# Designing a minibinder for a CBS domain-containing protein

The target is a CBS domain-containing protein from Hyphomicrobium.

Target sequence: MIIGQILKSKARGVMTARPEDTIQEIALRLSSRKIGAIVIVGETGKVVGIISERDIIRLIAEHGAEALKMPASRGMTRNVVSCSETCTIDEIMDTMTRGRFRHLPVINDDALIGIVSIGDIVKHHTAEVELEVTAMRGYLATG

Starting binder: HLTIVEIYERRKALVQAASGGDDAKLTPAQRDFKLWFEHLMVAFVYARRNGASPEEIERRRQLAVDEYEQAMRAGLF

Predicted complex (target, then binder):
């Protein structure tokens, strides 16, 4: 399975924000859409950052209520690791593991086409893990 | 030391007890752990099924074990 197939199964387009959007606006979008991260896009349409619920909590812890007025550019991660539409699930999982990422933007030819979360990836494999663990338990029990 | 099978089953039981099967009842940290641990298990299982080296399989096993142990030390459940 390649990541393009997962993106097609998601009903909504990509939610983005601008670097100048306030943290309050970002928090509202994350909450109303029930998503954990939002991609920040610059004037040229290129990805310039990503900001998560965890980033917002960090900003509030550091700055108090003033964080809500700050632009997304103050809290976003700038060196965004991404994948292409043709990345395999295995490639995405390895990237997520190495960087401890929970979300990856999907970019083709510098154009943002989607975002994938670890939840999107994991839900396709839960049965396989259960099956393997069951087999491992059976083996240990029989000796 | 707990085996990976024991850790997987304990994690599953802890999540079930905290949520009653409804992930909305988990805290954000508990939901993140549930997904991140499952991700590490998928990677471990795939290494075994694809015939990865014993060293790579053990590395992935240890990542899942470490994640579980860190969560327990933090009092996540």
């Amino acid at each position: 399975m390649i990541i393009g197939q997962i993106l097609k199964s998601k009903a909504r387009g990509v939610m983005t924000a601008r670097p100048e959007d306030t943290i309050q606006e970002i928090a509202l979008r994350l909450s109303s859409r029930k998503i954990g991260a939002i991609v920040i896009v610059g004037e040229t349409g290129k990805v310039v950052g990503i900001i998560s619920e965890r980033d917002i909590i960090r900003l509030i812890a550091e700055h108090g209520a003033e964080a809500l007025k700050m632009p997304a550019s103050r809290g976003m991660t700038r060196n965004v690791v991404s994948c292409s539409e043709t990345c395999t699930i295995d490639e995405i999982m390895d990237t997520m593991t190495r960087g401890r990422f929970r979300h990856l933007p999907v970019i083709n030819d510098d154009a943002l086409i989607g975002i994938v979360s670890i939840g999107d990836i994991v839900k396709h494999h839960t049965a396989e893990v259960e099956l393997e663990v069951t087999a491992m338990r059976g083996y240990l029990a029989t000796g | 030391h707990l085996t990976i099978v024991e850790i997987y089953e304990r994690r599953k039981a802890l999540v079930q007890a905290a949520s009653g099967g409804d992930d909305a009842k988990l805290t954000p940290a508990q939901r993140d752990f549930k997904l991140w641990f499952e991700h590490l298990m998928v990677a471990f299982v795939y290494a075994r099924r694809n015939g990865a080296s014993p060293e790579e399989i053990e590395r992935r096993r240890q990542l899942a074990v470490d994640e579980y142990e860190q969560a327990m030390r933090a009092g996540l459940f």

Every structure and binding outcome here comes from computational prediction, not measurement.

## The binder's first two helices

Q: True or false: Y8N with W36S is predicted to weaken binding.

A: True, and greatly, so the starting design remains the baseline. Y8, in helix 1, lies against the target's V129 and V133 and hydrogen-bonds to its E130. W36, in helix 2, covers the target's M96, T97, R100, R102 and I118. With small polar replacements, the binder has no reliably modelled position. Losing so much aromatic surface is a likely cause, though the mutations cannot be judged separately.

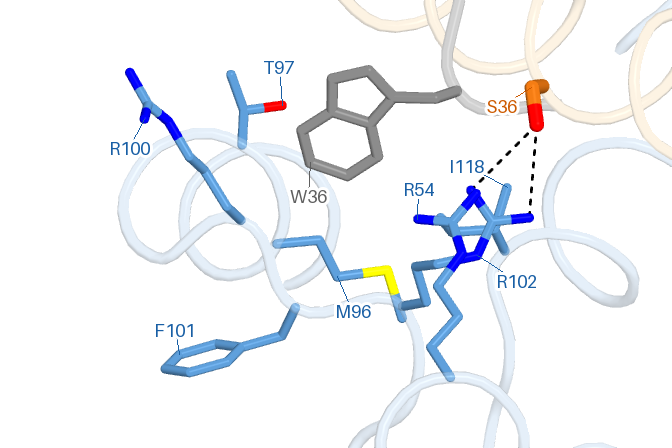
W36S near target M96, T97, R100, R102 and I118, with the old side chain gray, the new one orange and target residues blue. These views use one predicted model apiece and draw its polar contacts as dashes; the description keeps to bonds found in a majority of the models.

Q: Is V5T with L40P bad news for predicted binding?

A: Yes, very bad news. V5, in helix 1, touches the target's V133, M136 and R137, while L40, in helix 2, only grazes its T97. The variant cannot be placed with confidence. Threonine brings a hydroxyl to a largely greasy patch, and proline disrupts helical hydrogen bonding, so either could contribute.

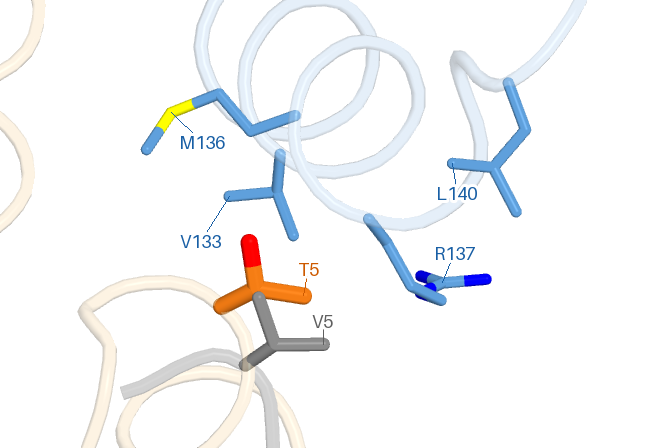
V5T beside target V133, M136, R137 and L140.

Q: Is the variant with V5W and W36K expected to bind more tightly than the baseline?

A: No, far more weakly. W5 keeps the target's V133 and M136 and trades R137 for E132, but K36 holds none of tryptophan's contacts. The binder's Y46 also loses its hydrogen bond to target H125. Lysine probably suits this site poorly, being slender and positive near the target's R100 and R102, although bulk at position 5 may matter too.

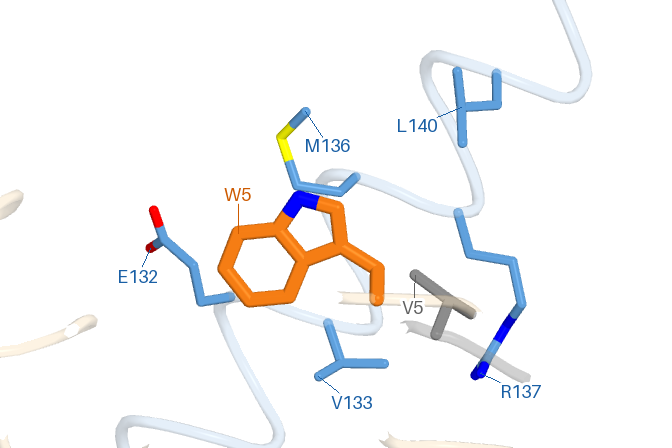
V5W among target E132, V133, M136, R137 and L140.

## Helix 2 and the target's R100–R102 loop

Q: Would L40Y tighten or loosen the modelled grip?

A: Tighten it, and this variant becomes the baseline. Where leucine only brushes the target's T97, tyrosine reaches its R100 and forms a hydrogen bond. The binder also gains contacts from W36 to target F101 and from A43 to target M93, plus a salt bridge from R49 to target E132. The larger side chain seems to help seat the whole helix.

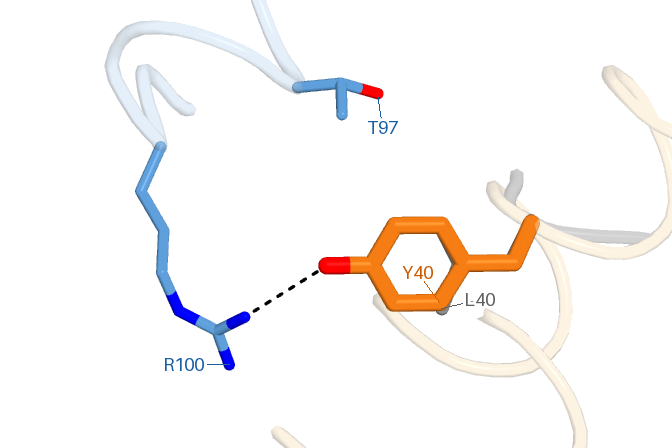
L40Y beside target T97 and R100.

Q: Would L35S with E67Q make the binder better?

A: Probably not; predicted binding is worse. Serine exchanges L35's hydrophobic contact with the target's I118 for a hydrogen bond to its R102. In helix 3, glutamine gives up E67's salt bridge to target R100. The new hydrogen bond apparently fails to compensate, but this pair alone cannot show which loss matters.

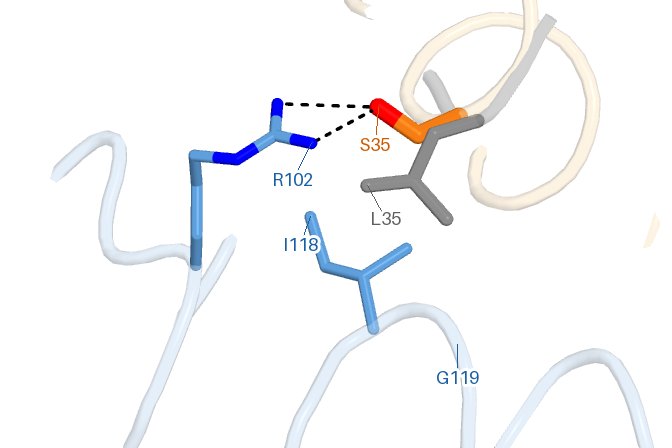
L35S near target R102, I118 and G119.

## The binder's polar side chains

Q: True or false: E38I makes the modelled binding weaker.

A: True. Glutamate and isoleucine both rest against the target's V122 from helix 2, so the greasier residue finds no new partner. Meanwhile the binder's Y8 loses its packing against target E130, and its E9 sits near that same negative charge. These shifts may contribute, but the local contact does not explain the decline.

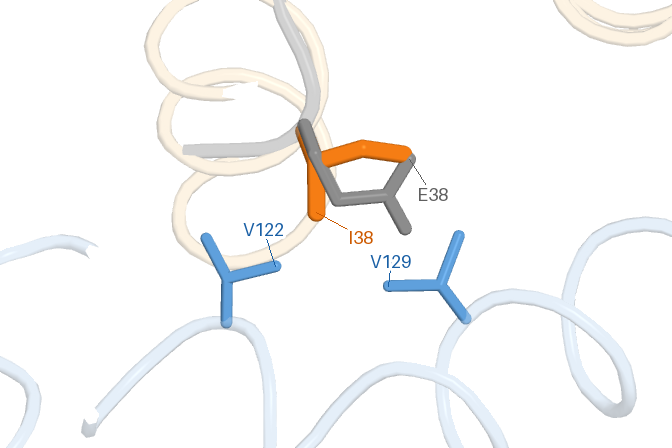
E38I near target V122 and V129.

Q: Does Q16E spell trouble for predicted binding?

A: No, it is neither good nor bad, and the baseline stays. Neither side chain at this helix 1 position keeps contact with the target, so the added charge has no evident partner. The binder's Y8 loses its packing against target E130 here too, which suggests that this loss alone costs little.

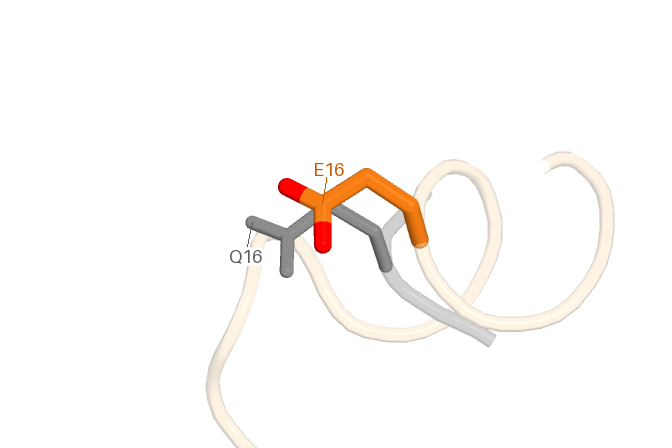
Q16E, with no target residue close enough to be drawn.

Q: Does the variant with R48Y and R49W bind more tightly in the predictions?

A: No, much more weakly. In helix 2, R48 forms a salt bridge with the target's E132 and touches its M136, while R49 pairs with its E128 and E132. Y48 still touches E132, and W49 lies against both glutamates and hydrogen-bonds to E132. The salt bridges are gone, however, suggesting that this acidic patch prefers positive charge to aromatic bulk.

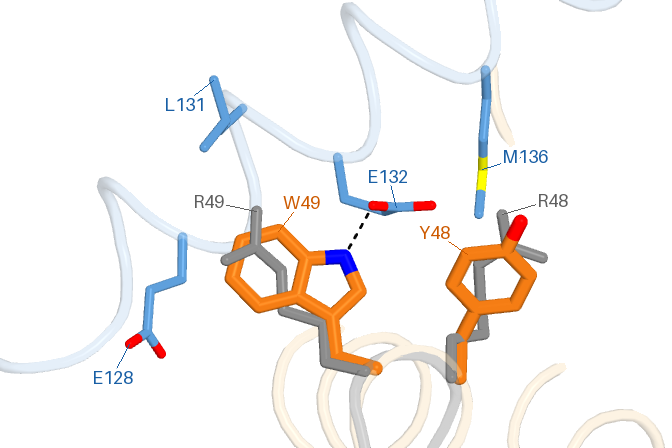
R48Y and R49W facing target E128, L131, E132 and M136.

## Around the target's M93 and T97

Q: Would M41A with A43D tighten or loosen the predicted hold?

A: Loosen it greatly, leaving no dependable model of the complex. In the baseline's helix 2, M41 meets the target's V129 and A43 meets its M93. Alanine removes most of the first side chain, while aspartate puts a charge against methionine and near the target's acidic D94. Either could be costly.

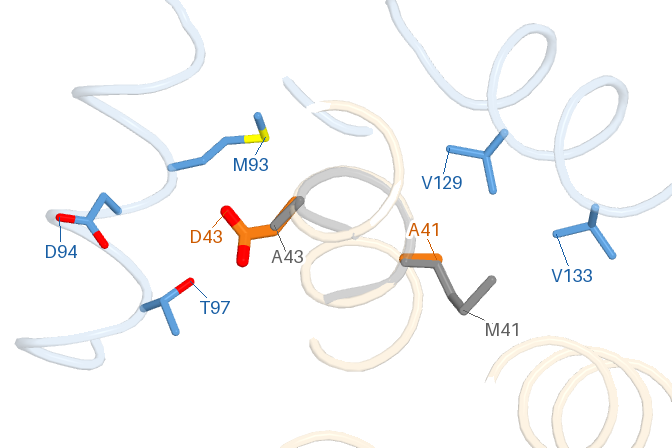
M41A and A43D near target M93, D94, T97, V129 and V133.

Q: Would L63R improve the binder?

A: Probably not; its predicted binding is far worse. Leucine and arginine alike make only glancing contact with the target's T97, so the contacts do not explain the drop. Perhaps leucine supports helix 3 within the binder's own fold, a job that suits a charged residue poorly.

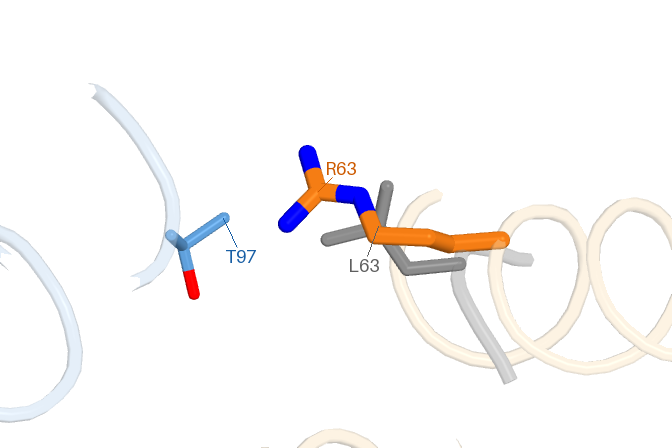
L63R beside target T97.

Q: True or false: E9R with A43V is expected to weaken binding.

A: True. In helix 1, E9 forms a salt bridge with the target's R137, whereas R9 sets positive charge against positive charge. V43 keeps alanine's contact with target M93, though its branched shape is less comfortable in a helix. Repulsion is a plausible cause, but valine may share the responsibility.

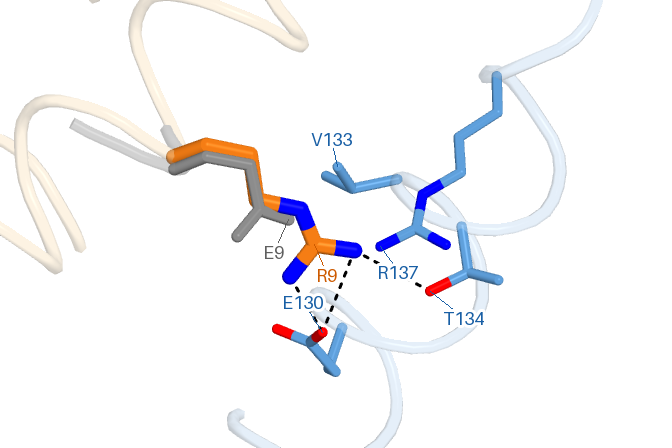
E9R near target E130, V133, T134 and R137.

Q: Is Y40F bad news for the modelled binding?

A: No, it makes little difference, and Y40 is kept. Removing the hydroxyl ends the hydrogen bond to the target's R100, and the ring instead lies against its T97. Since both aromatic residues perform alike, the earlier gain over leucine probably owes more to the ring than to that bond.

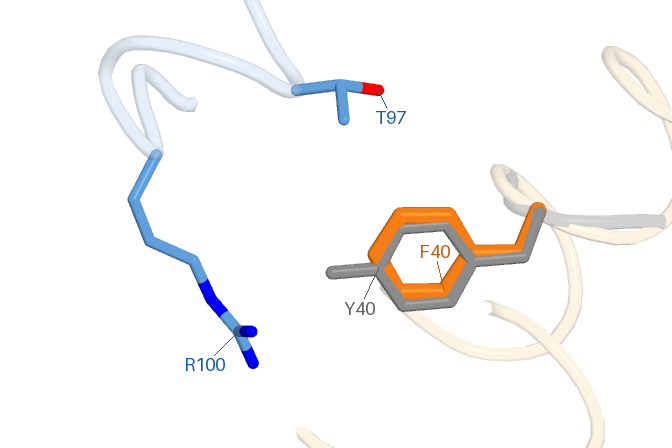
Y40F beside target T97 and R100.

Q: Is the H39R variant predicted to bind more tightly than the baseline?

A: No, far less tightly. H39, in helix 2, nestles among the target's M93, M96 and I118, hydrogen-bonding to its T97 and the backbone of M93. Arginine keeps the T97 bond and still touches M93 and I118, but loses M96 and the backbone bond. The binder's Y40 and A43 also let go of target R100 and M93, respectively. A long, charged side chain seems ill suited to this mostly hydrophobic pocket.

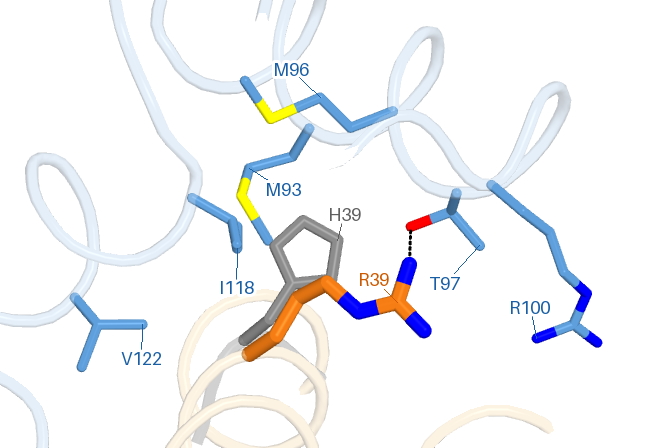
H39R among target M93, M96, T97 and I118.

Q: Would H39F with F44L tighten or loosen the computed grip?

A: Tighten it, so both mutations enter the baseline. F39 gives up histidine's hydrogen bonds but keeps the target's M93, M96 and I118 and adds I121. Further along helix 2, L44 drops phenylalanine's contact with target M136. The binder's L35 gains target V122 and its Y40 gains T97, while its V5 loses V133 and its W36 loses M96. A nonpolar ring filling the pocket is an appealing explanation, but neither mutation is tested alone.

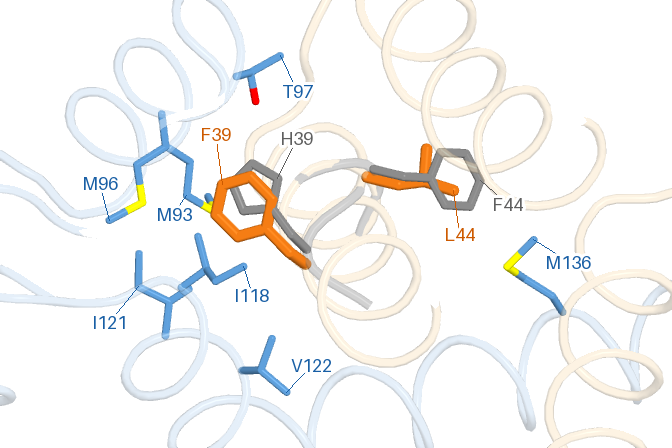
H39F and F44L with target M93, M96, I118, I121 and M136.

## Facing the target's R100 and V129

Q: Would E67Q on its own make the binder better?

A: Probably not; predicted binding looks unchanged, and E67 stays. The salt bridge to the target's R100 fades to a faint touch, while the binder's W36 and Y40 lose contact with target F101 and T97, respectively. The bridge therefore seems dispensable. That points toward L35S as the costly half of the earlier pair, although the baseline has since changed.

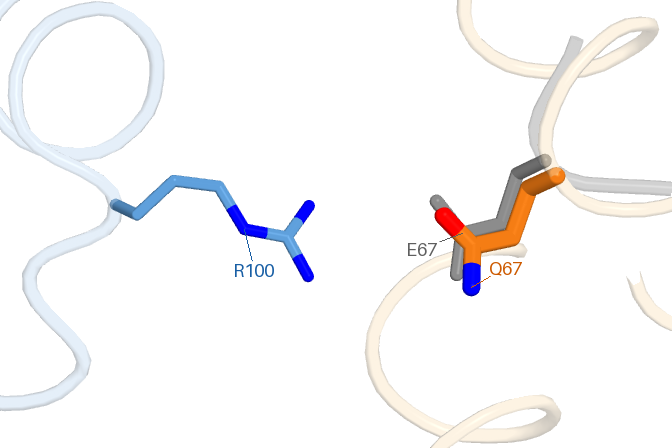
E67Q beside target R100.

Q: True or false: E67F weakens the predicted binding.

A: True. Phenylalanine loses the salt bridge to the target's R100 and makes no lasting contact in its place. The binder's Y40 also leaves target T97, and its M41 leaves target V129. Because glutamine is tolerated, the lost charge is unlikely to be the whole story; a bulky hydrophobic ring may disturb this polar site.

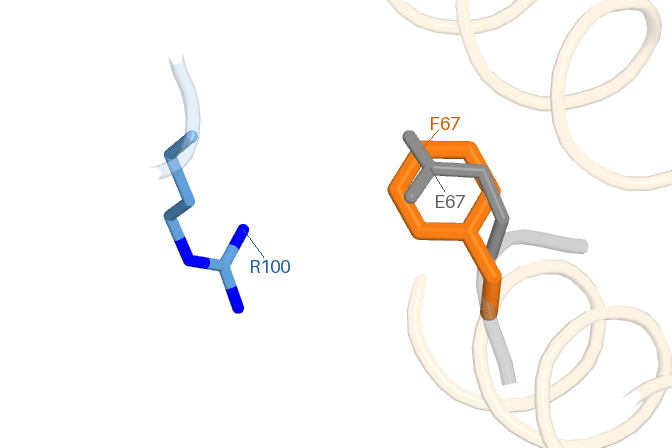
E67F beside target R100.

Q: Is M41I bad news for predicted binding?

A: Yes, and M41 is retained. Isoleucine still touches the target's V129, but neighboring contacts shift. The binder's L35 loses target V122, its V42 moves from target M93 to V122, and its Y46 picks up target D90. A shorter, branched side chain may seat helix 2 less well than flexible methionine.

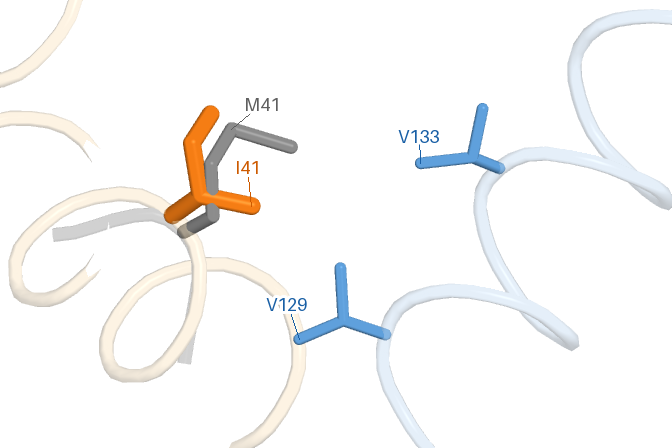
M41I near target V129 and V133.

## The whole interface

The best design carries L40Y, H39F and F44L. Its interface is modelled with confidence, and it is predicted to bind far better than the starting design.

Final binder: HLTIVEIYERRKALVQAASGGDDAKLTPAQRDFKLWFEFYMVALVYARRNGASPEEIERRRQLAVDEYEQAMRAGLF

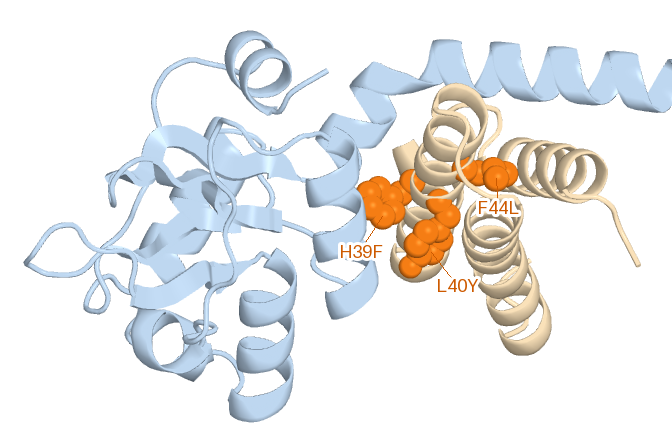
The final complex, with the target pale blue, the binder pale orange and side chains that differ from the start as orange spheres.

Q: What does this target want from a binder?

A: The predictions favor a hydrophobic face on helix 2. In the best design, F39 fills the pocket of target M93, M96, I118 and I121, W36 meets the target's R100–R102 loop, and L35 covers target I118 and V122. Position 40 favors an aromatic ring, either tyrosine or phenylalanine. Methionine is preferred at 41, against target V129, and small alanine appears suitable at 43, against target M93. Helix 1 extends the contact surface through V5 and Y8.

Around this core, the predictions favor complementary charges: the binder's R48 and R49 facing target E132 and E128, and its E9 facing target R137, though these are tested only in paired mutations. Position 67 accepts glutamate or glutamine, and position 16 tolerates either too.

The models disfavor arginine at 39 or 63, isoleucine at 38 or 41, and phenylalanine at 67. With less certainty, they also argue against small or charged replacements for W36, serine at 35, aspartate at 43 and proline within helix 2.